# Mutating an antibody against an XRE family regulator

A lone aspartate sits in a loop of our target, a bacterial XRE family transcriptional regulator. It is the only acidic residue in a site that mixes basic, polar and hydrophobic side chains.

Target sequence: MKLYGYRGKSNISGLRIRQARVKRKFSQEDLAKKLQLIGLDITQKTISNIENGNRIVPDYELQFYAKVLQVGILWLLGMTDDKS

Starting antibody Fv: VH: QVQLLESGGKLVKPGGSLRLSCAASGFTYGVNYSIWIRQAPGKGLEWISYISGGGNRKIYADSLMGRFTISRDNAKNSLYLQMNSLRTEDTAVYYCARRQVSVDIETGDLKYDIHWGQGTLVTVSS VL: DIVMTQSPLSLPVTPGEPASISCRSSQSVEDDFGDIFLEWYLQKPGQSPQLLIYLVSNRASGVPDRFSGSGSGTDFTLKISRVEAEDAGVYYCMQSFDLPMTFGGGTKVEIK

A model of the two together, with the target as the first chain:
Amino acid sequence: MKLYGYRGKSNISGLRIRQARVKRKFSQEDLAKKLQLIGLDITQKTISNIENGNRIVPDYELQFYAKVLQVGILWLLGMTDDKS
Amino acid sequence: QVQLLESGGKLVKPGGSLRLSCAASGFTYGVNYSIWIRQAPGKGLEWISYISGGGNRKIYADSLMGRFTISRDNAKNSLYLQMNSLRTEDTAVYYCARRQVSVDIETGDLKYDIHWGQGTLVTVSS
Amino acid sequence: DIVMTQSPLSLPVTPGEPASISCRSSQSVEDDFGDIFLEWYLQKPGQSPQLLIYLVSNRASGVPDRFSGSGSGTDFTLKISRVEAEDAGVYYCMQSFDLPMTFGGGTKVEIK
Repeated sequence: MKLYGYRGKSNISGLRIRQARVKRKFSQEDLAKKLQLIGLDITQKTISNIENGNRIVPDYELQFYAKVLQVGILWLLGMTDDKS
Repeated sequence: QVQLLESGGKLVKPGGSLRLSCAASGFTYGVNYSIWIRQAPGKGLEWISYISGGGNRKIYADSLMGRFTISRDNAKNSLYLQMNSLRTEDTAVYYCARRQVSVDIETGDLKYDIHWGQGTLVTVSS
Repeated sequence: DIVMTQSPLSLPVTPGEPASISCRSSQSVEDDFGDIFLEWYLQKPGQSPQLLIYLVSNRASGVPDRFSGSGSGTDFTLKISRVEAEDAGVYYCMQSFDLPMTFGGGTKVEIK
């Protein structure tokens, strides 16, 4: 089932998820492992699809990405340049 | 609050099979994963299996040598352990446990909770 | 696998006195995010284990404040400031940083 797209992408947070991950020098597998340790069932392939804009990011996932990557949810959504 | 109840433990001959169940009840928030832990008589605790909340990632202790399968049915809020080719060293009390992780609204920190069942005894003997 | 080593193996304690249990991990259980995945459990006689402490020092819900956890690196400590009779049982440290999750060998606390 396809929910809808935005400018040909399935999410708007994937780019900044990638930016935050790369800045911390985590591989996609490292991020997947941490998320799985907290109970969010995300594989490395899923993270790749999120970062490339090919997978929907539900709102309940955003709080865990923000916490794990130590960035603000508003920054992930592109609503501010303040990462906190 | 979450309550877990294991069932299915009984006496089984070596080489036999057995399916354990773990029924969860109560209300939960956040994300979760489930694990099976066993305790041989007079021994310590041994983690044996993990399943993610969605059921897509399953991990097993090497000591199981591929003989056990973890599964879950989220519609029934239940966790299962299928045990095949049972050996006498598999004799233990088997516990299910459910890790729940949530974001504390006031602090923003992750809160790690875990709930354990009461255990079910599996005896493997001739 | 991360080996968890507890000491002492047995700890007789007079009621009202403090107790201290040590746990050492064979490698770091701290992730790159600063969280240290070290937990303490109590298994009372005839019961399932119960969580006392998560992330080194956070008390689980309903756990009395006489229980405290500390540590860094690979060395961790559980302290009971005033041992009570209901504290008897076997205490386990556990790491949930990496799979397989592993437990220490246990410390049997006996009230004398």

All structures here are computer models, and their effects on binding are predicted, not measured. Numbering runs sequentially along each chain rather than following an antibody scheme. Each candidate is built on the best design so far, and its mutations carry forward only if it ranks higher.

## Heavy-chain Y to T at position 33

The starting antibody has no reliable pose, so none of its residues has dependable contacts. What happens when this CDR-H1 aromatic becomes small and polar?

Result: The ranking is essentially unchanged. The pose remains uncertain, and Y33 stays.

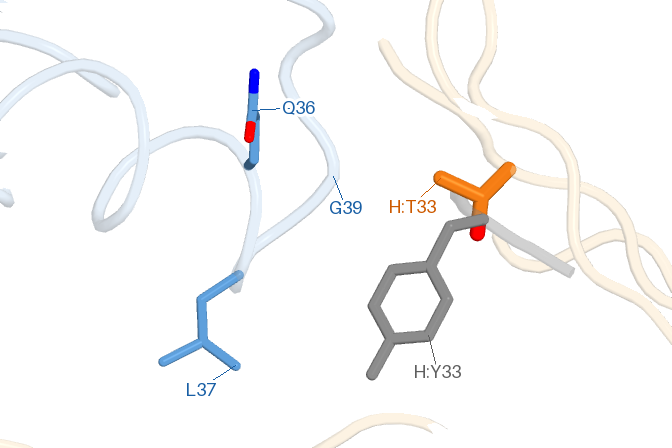
Heavy-chain Y to T at position 33 with target Q36, L37 and G39; close-ups show the old side chain gray, the new one orange and target residues blue. The close-ups each come from a single predicted structure, whose polar contacts are dashed; the text follows the consensus of the predictions, so the two can differ.

## Heavy-chain S to K at position 52

S52 lies in CDR-H2, with no known partner. How does a long, positive side chain fare here?

Result: The candidate ranks lower. Without a settled pose, contacts cannot say why.

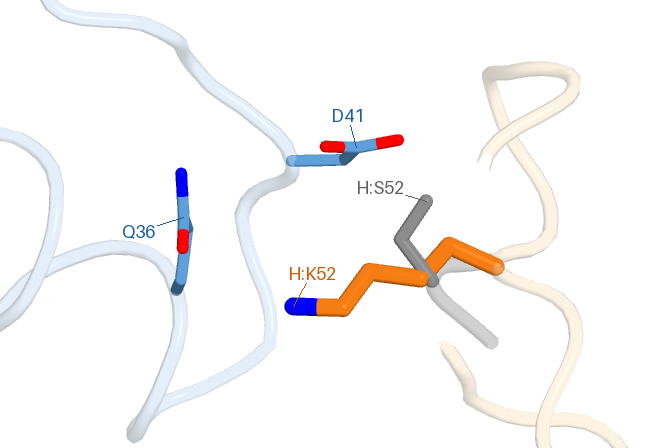
Heavy-chain S to K at position 52, with target Q36 and D41.

## Heavy-chain L to P at position 110

L110, in CDR-H3, also lacks established contacts. What does a backbone-restricting proline do?

Result: The predicted effect is negative, and the antibody's placement is still unclear.

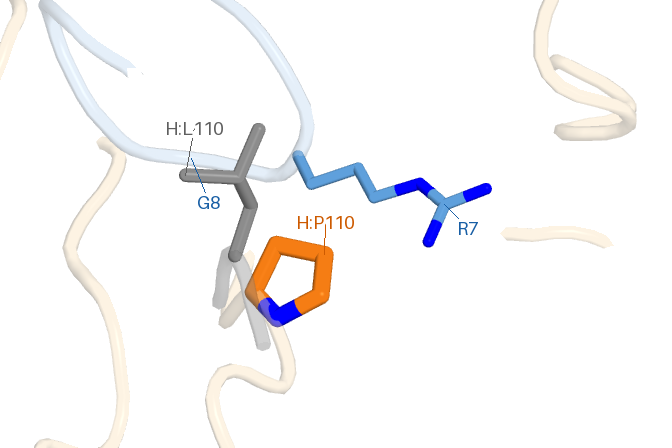
Heavy-chain L to P at position 110, with target R7 and G8 and the old binder overlaid on the new pose.

## Heavy-chain V to S at position 103; light-chain F to Y at 33 and F to D at 37

These hydrophobic residues, one in CDR-H3 and two in CDR-L1, have no defined partners. What if all become more polar?

Result: This combination ranks lower, with no trustworthy interface to explain it.

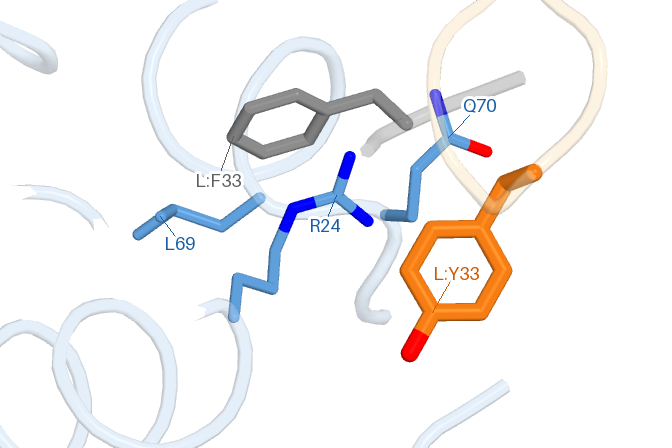
Light-chain F to Y at position 33, with target R24, L69 and Q70 and the old binder overlaid on the new pose.

## Heavy-chain Y to R at position 112; light-chain S to P at 96 and F to W at 97

Contacts are unknown for these CDR-H3 and CDR-L3 residues. How do added charge, rigidity and bulk combine?

Result: The predicted effect is negative. No clear pose emerges, and no single mutation can be blamed.

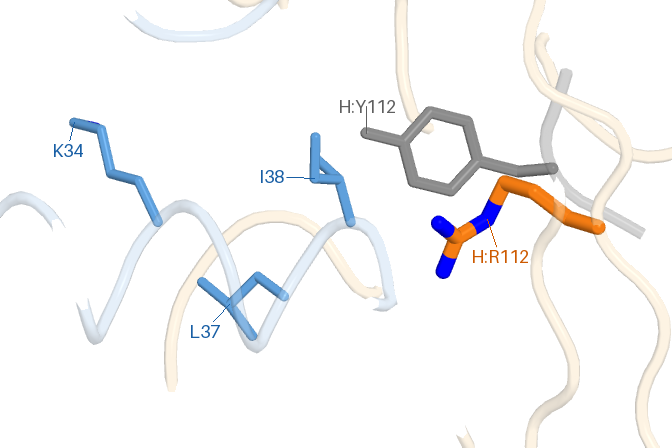
Heavy-chain Y to R at position 112, with target K34, L37 and I38.

## Heavy-chain Y to P at position 33 and Y to H at 112; light-chain F to L at 33

What follows from replacing aromatics in CDR-H1, CDR-H3 and CDR-L1, none with an established contact?

Result: The candidate ranks below the start, and its pose is unresolved.

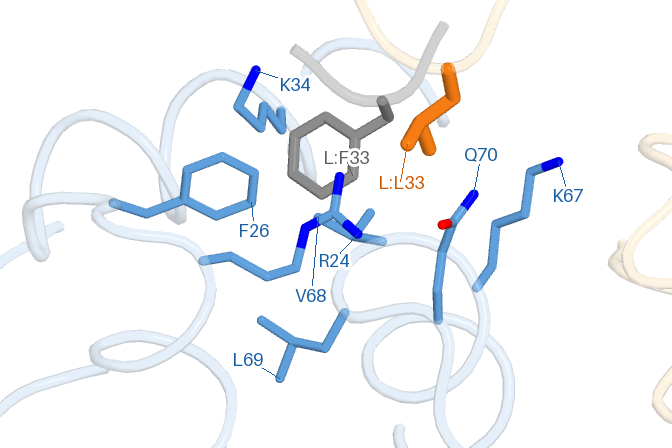
Light-chain F to L at position 33, with target residues including R24, K34, K67 and Q70.

## Heavy-chain V to N at position 31 and Y to F at 33; light-chain D to Y at 35

Again the old residues have no reliable partners. What if CDR-H1 gains an amide and loses a hydroxyl, while CDR-L1 trades an acid for a ring?

Result: It ranks lower, for reasons the uncertain pose leaves hidden. The start remains the best design so far.

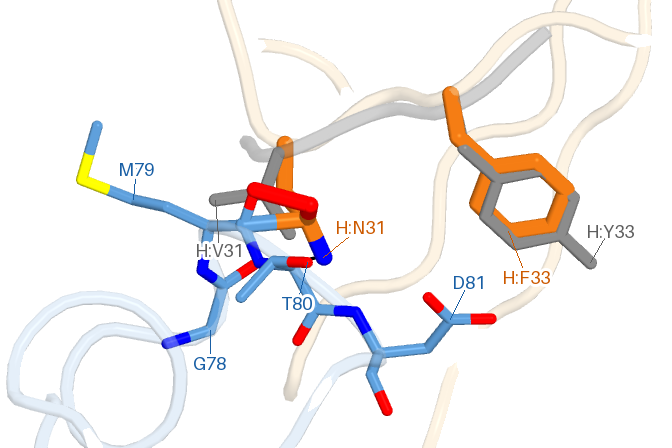
Heavy-chain V to N at position 31 and Y to F at 33, with target G78, M79, T80 and D81 and the old binder overlaid on the new pose.

## Heavy-chain G to L at position 108

G108, in CDR-H3, has no side chain and no known contact. What does leucine change?

Result: The candidate ranks higher, and L108 carries forward. A credible pose appears, with the leucine against target A66, K67 and Q70 and its backbone hydrogen-bonded to K67. Alanine and the hydrocarbon stem of lysine offer a nonpolar surface, which probably helps anchor the loop.

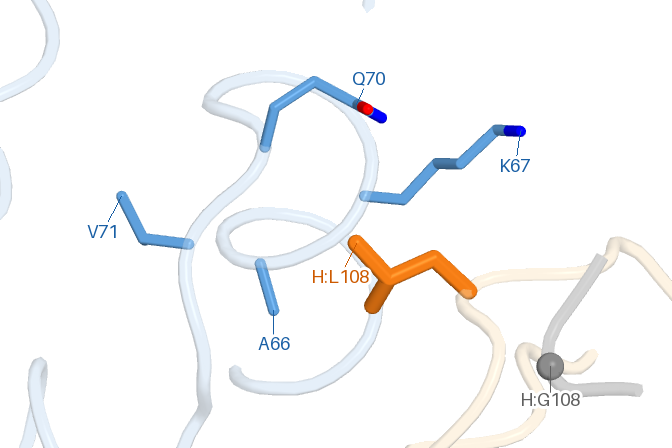
Heavy-chain G to L at position 108, with target A66, K67, Q70 and V71.

## Heavy-chain Y to W at position 33 and L to I at 108; light-chain D to S at 35

Heavy-chain Y33 rests on target G39, L108 holds the contacts just described, and light-chain D35 forms a salt bridge with target K67. What comes of a larger ring, shifted branching and a neutralized acid?

Result: The predicted effect is negative, and the pose becomes uncertain again. Disturbing two partners of target K67 may be responsible, though the tryptophan could also contribute.

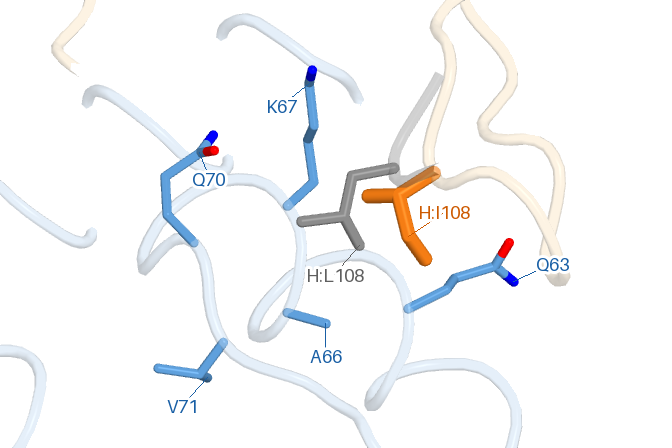
Heavy-chain L to I at position 108, with target Q63, A66, K67, Q70 and V71.

## Heavy-chain G to K at position 30

G30, in CDR-H1, makes no consistent target contact. How does lysine compare?

Result: The candidate ranks far higher, and K30 is kept. It lies against target Y60, whose ring suits a long hydrocarbon stem.

The interface also shifts. Heavy-chain N32 and Y50 gain hydrogen bonds to the backbones of target G39 and Q36, respectively, and heavy-chain N56 meets target T43. Meanwhile heavy-chain Y33 leaves target G39, V103 loses its backbone bond to target Q63, and L108 leaves target Q70. The gain may reflect this reseating as well as the lysine's own contact.

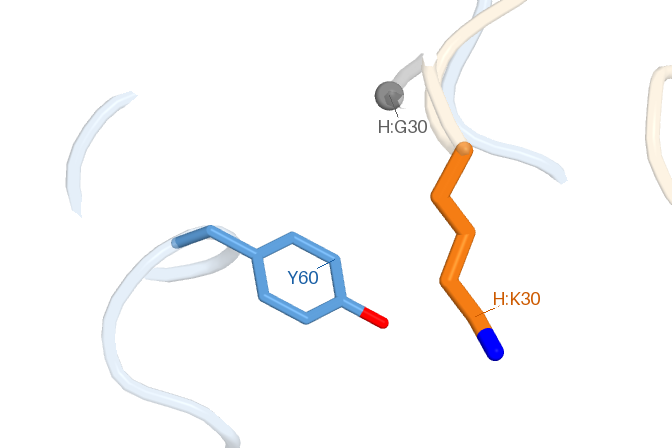
Heavy-chain G to K at position 30, with target Y60 and the old binder overlaid on the new pose.

## Heavy-chain V to I at position 31 and I to T at 114; light-chain F to E at 33

Heavy-chain V31 nestles against target G39, L40, Y60 and F64, while I114, in CDR-H3, has no stable contact. Light-chain F33 touches target K67, V68 and Q70, with a backbone hydrogen bond to Q70. How do these three mutations fare together?

Result: The predicted effect is positive, and all carry forward. I31 keeps the same partners, T114 remains uninvolved, and heavy-chain K30 gains a hydrogen bond to target Y60. Light-chain E33 gives up the K67 contact and backbone bond, but still touches V68 and Q70 and forms salt bridges with target R24 and K34. Charge pairing and fuller hydrophobic packing are both plausible causes; neither is isolated.

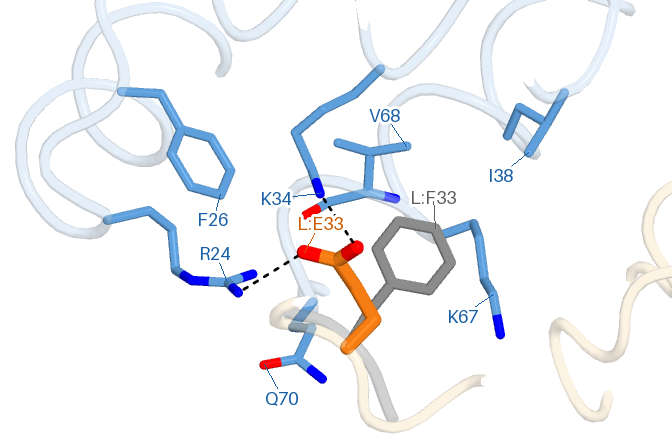
Light-chain F to E at position 33, with target residues including R24, K34, V68 and Q70.

## Heavy-chain G to R at position 53 and R to N at 57; light-chain E to L at 33

In CDR-H2, G53 only grazes target D41, and R57 lies along target K33 and Q36 despite sharing the lysine's charge. Light-chain E33 pairs with target R24 and K34. What does redistributing these charges do?

Result: The candidate ranks far lower. R53 finds no steady partner, N57 merely brushes target Q36 and D41, and light-chain L33 touches target K67, V68 and Q70 without salt bridges. CDR-H3 gains contacts, but CDR-H1 loses its hydrogen bonds to target Y60 and G39. Several losses could contribute.

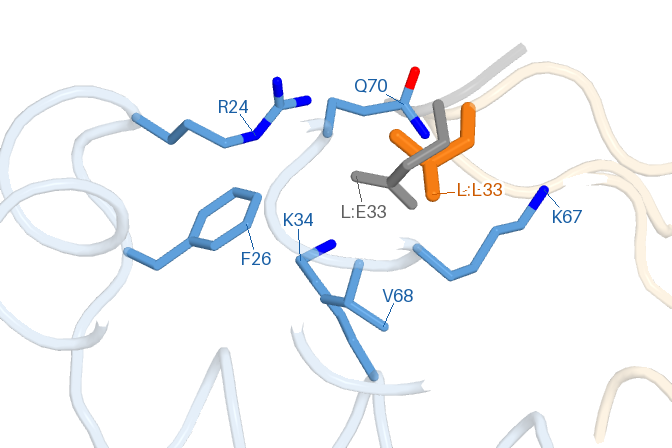
Light-chain E to L at position 33, with target residues including R24, K34, K67, V68 and Q70.

## Heavy-chain R to N at position 57

R57 contacts target Q36 and K33, with positive charges close together. What does asparagine do on its own?

Result: The predicted effect is strongly negative. N57 hydrogen-bonds to Q36 but no longer reaches K33. Heavy-chain Y33 also leaves target L37, and I105 leaves target Q63. Arginine's long packing surface seems to outweigh any repulsion.

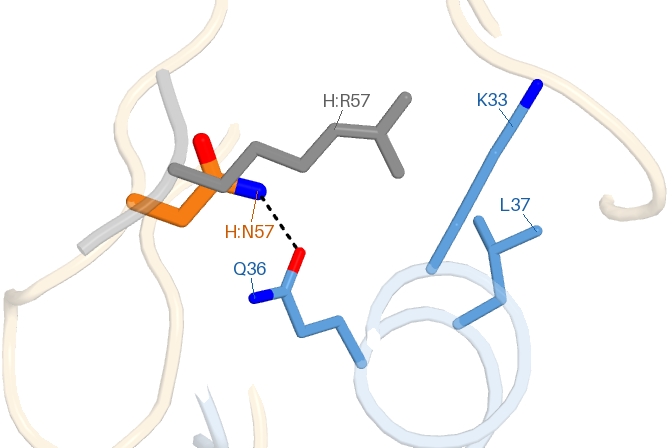
Heavy-chain R to N at position 57, with target K33, Q36 and L37.

## Heavy-chain G to L at position 54

The backbone of G54, in CDR-H2, hydrogen-bonds to target D41. What happens when it acquires a side chain?

Result: The candidate ranks lower. L54 keeps the bond and adds packing on D41, and some contacts appear elsewhere. However, CDR-H1 loses its hydrogen bonds to target Y60 and G39 and its contact with L37. Leucine is a poor match for a carboxylate and may nudge the antibody out of position.

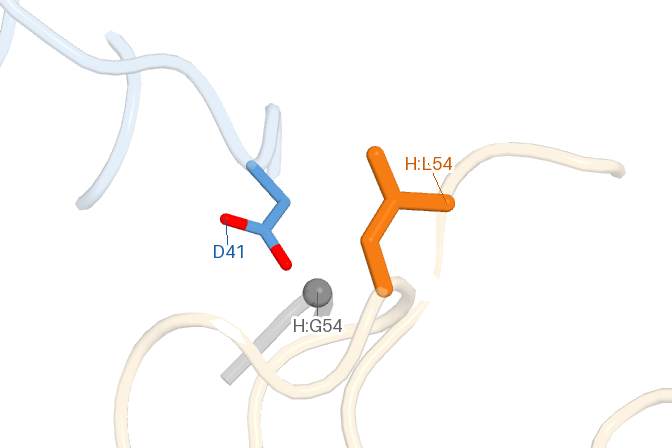
Heavy-chain G to L at position 54, with target D41.

## Heavy-chain R to G at position 57

What if the side chain lying along target K33 and Q36 is removed altogether?

Result: The ranking falls steeply. G57 scarcely reaches target Q36 and D41, and light-chain D32 loses its backbone bond to target R24 and its packing on F26. As with asparagine, the missing reach is the likely cost.

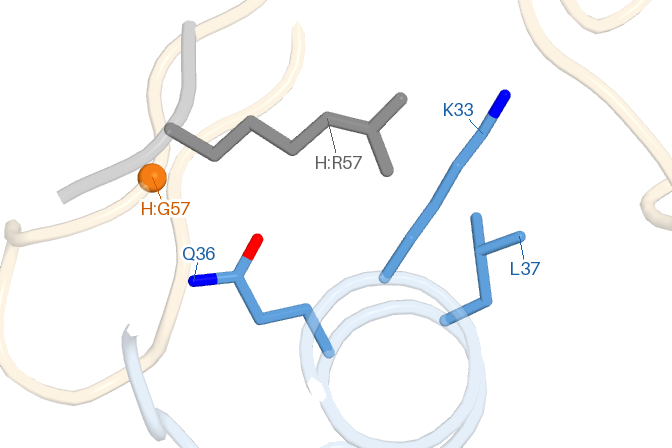
Heavy-chain R to G at position 57, with target K33, Q36 and L37.

## Heavy-chain N to R at position 56 and L to G at 108; light-chain E to L at 33

Heavy-chain N56, in CDR-H2, hydrogen-bonds to target D41 and touches T43. L108 rests on target A66 and K67, and light-chain E33 bridges to target R24 and K34. What is the net effect of changing all three?

Result: The prediction is strongly negative. R56 still bonds to D41 but forms no salt bridge. G108 retains only its backbone bond to K67, and light-chain L33 lacks the glutamate's charge pairs. Heavy-chain R57 gains a hydrogen bond to target Q36 but leaves target K33. Lost packing and salt bridges probably both count.

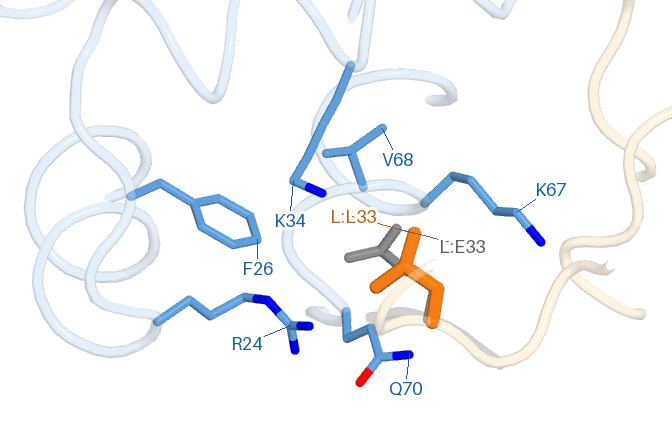
Light-chain E to L at position 33, with target residues including R24, K34, V68 and Q70.

## The best design overall

The best design carries heavy-chain K30, I31, L108 and T114 with light-chain E33. It ranks far higher than the start, and its predicted interface is confident.

Final sequence: VH: QVQLLESGGKLVKPGGSLRLSCAASGFTYKINYSIWIRQAPGKGLEWISYISGGGNRKIYADSLMGRFTISRDNAKNSLYLQMNSLRTEDTAVYYCARRQVSVDIETLDLKYDTHWGQGTLVTVSS VL: DIVMTQSPLSLPVTPGEPASISCRSSQSVEDDEGDIFLEWYLQKPGQSPQLLIYLVSNRASGVPDRFSGSGSGTDFTLKISRVEAEDAGVYYCMQSFDLPMTFGGGTKVEIK

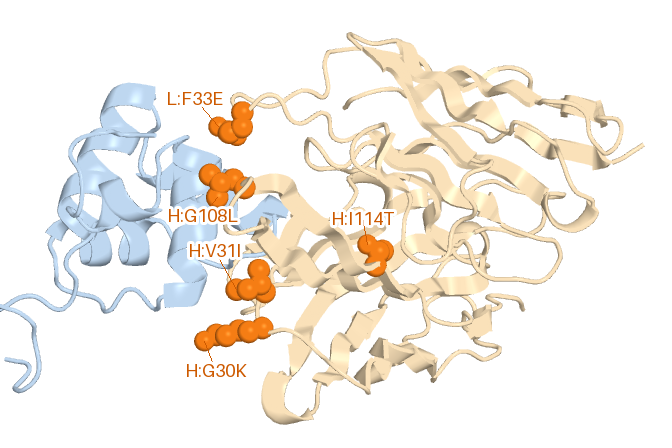
The final complex, with the target pale blue, the binder pale orange and side chains that differ from the start as orange spheres.

## What this target wants

The predictions favor hydrophobic cover across target L37, I38, L40, F64 and the neighboring helix surface. Heavy-chain I31, Y33, V101, V103, I105 and L110 supply it, along with light-chain F37 and L99. The clearest single gains come from replacing heavy-chain glycines: leucine at 108 against target A66 and K67, and lysine at 30 against target Y60.

Light-chain acids at 32, 33 and 35 complement target R24, K34 and K67, although none is tested alone. Target D41 is met by hydrogen bonds from heavy-chain S52, G54, G55 and N56, a small, polar stretch that the models favor leaving intact.

The predictions argue against adding bulk at heavy-chain 54 or shortening heavy-chain R57, even beside a like charge. More tentatively, they disfavor removing the light-chain acids. Judge a mutation across the whole interface, because a new local contact can come with losses in another loop.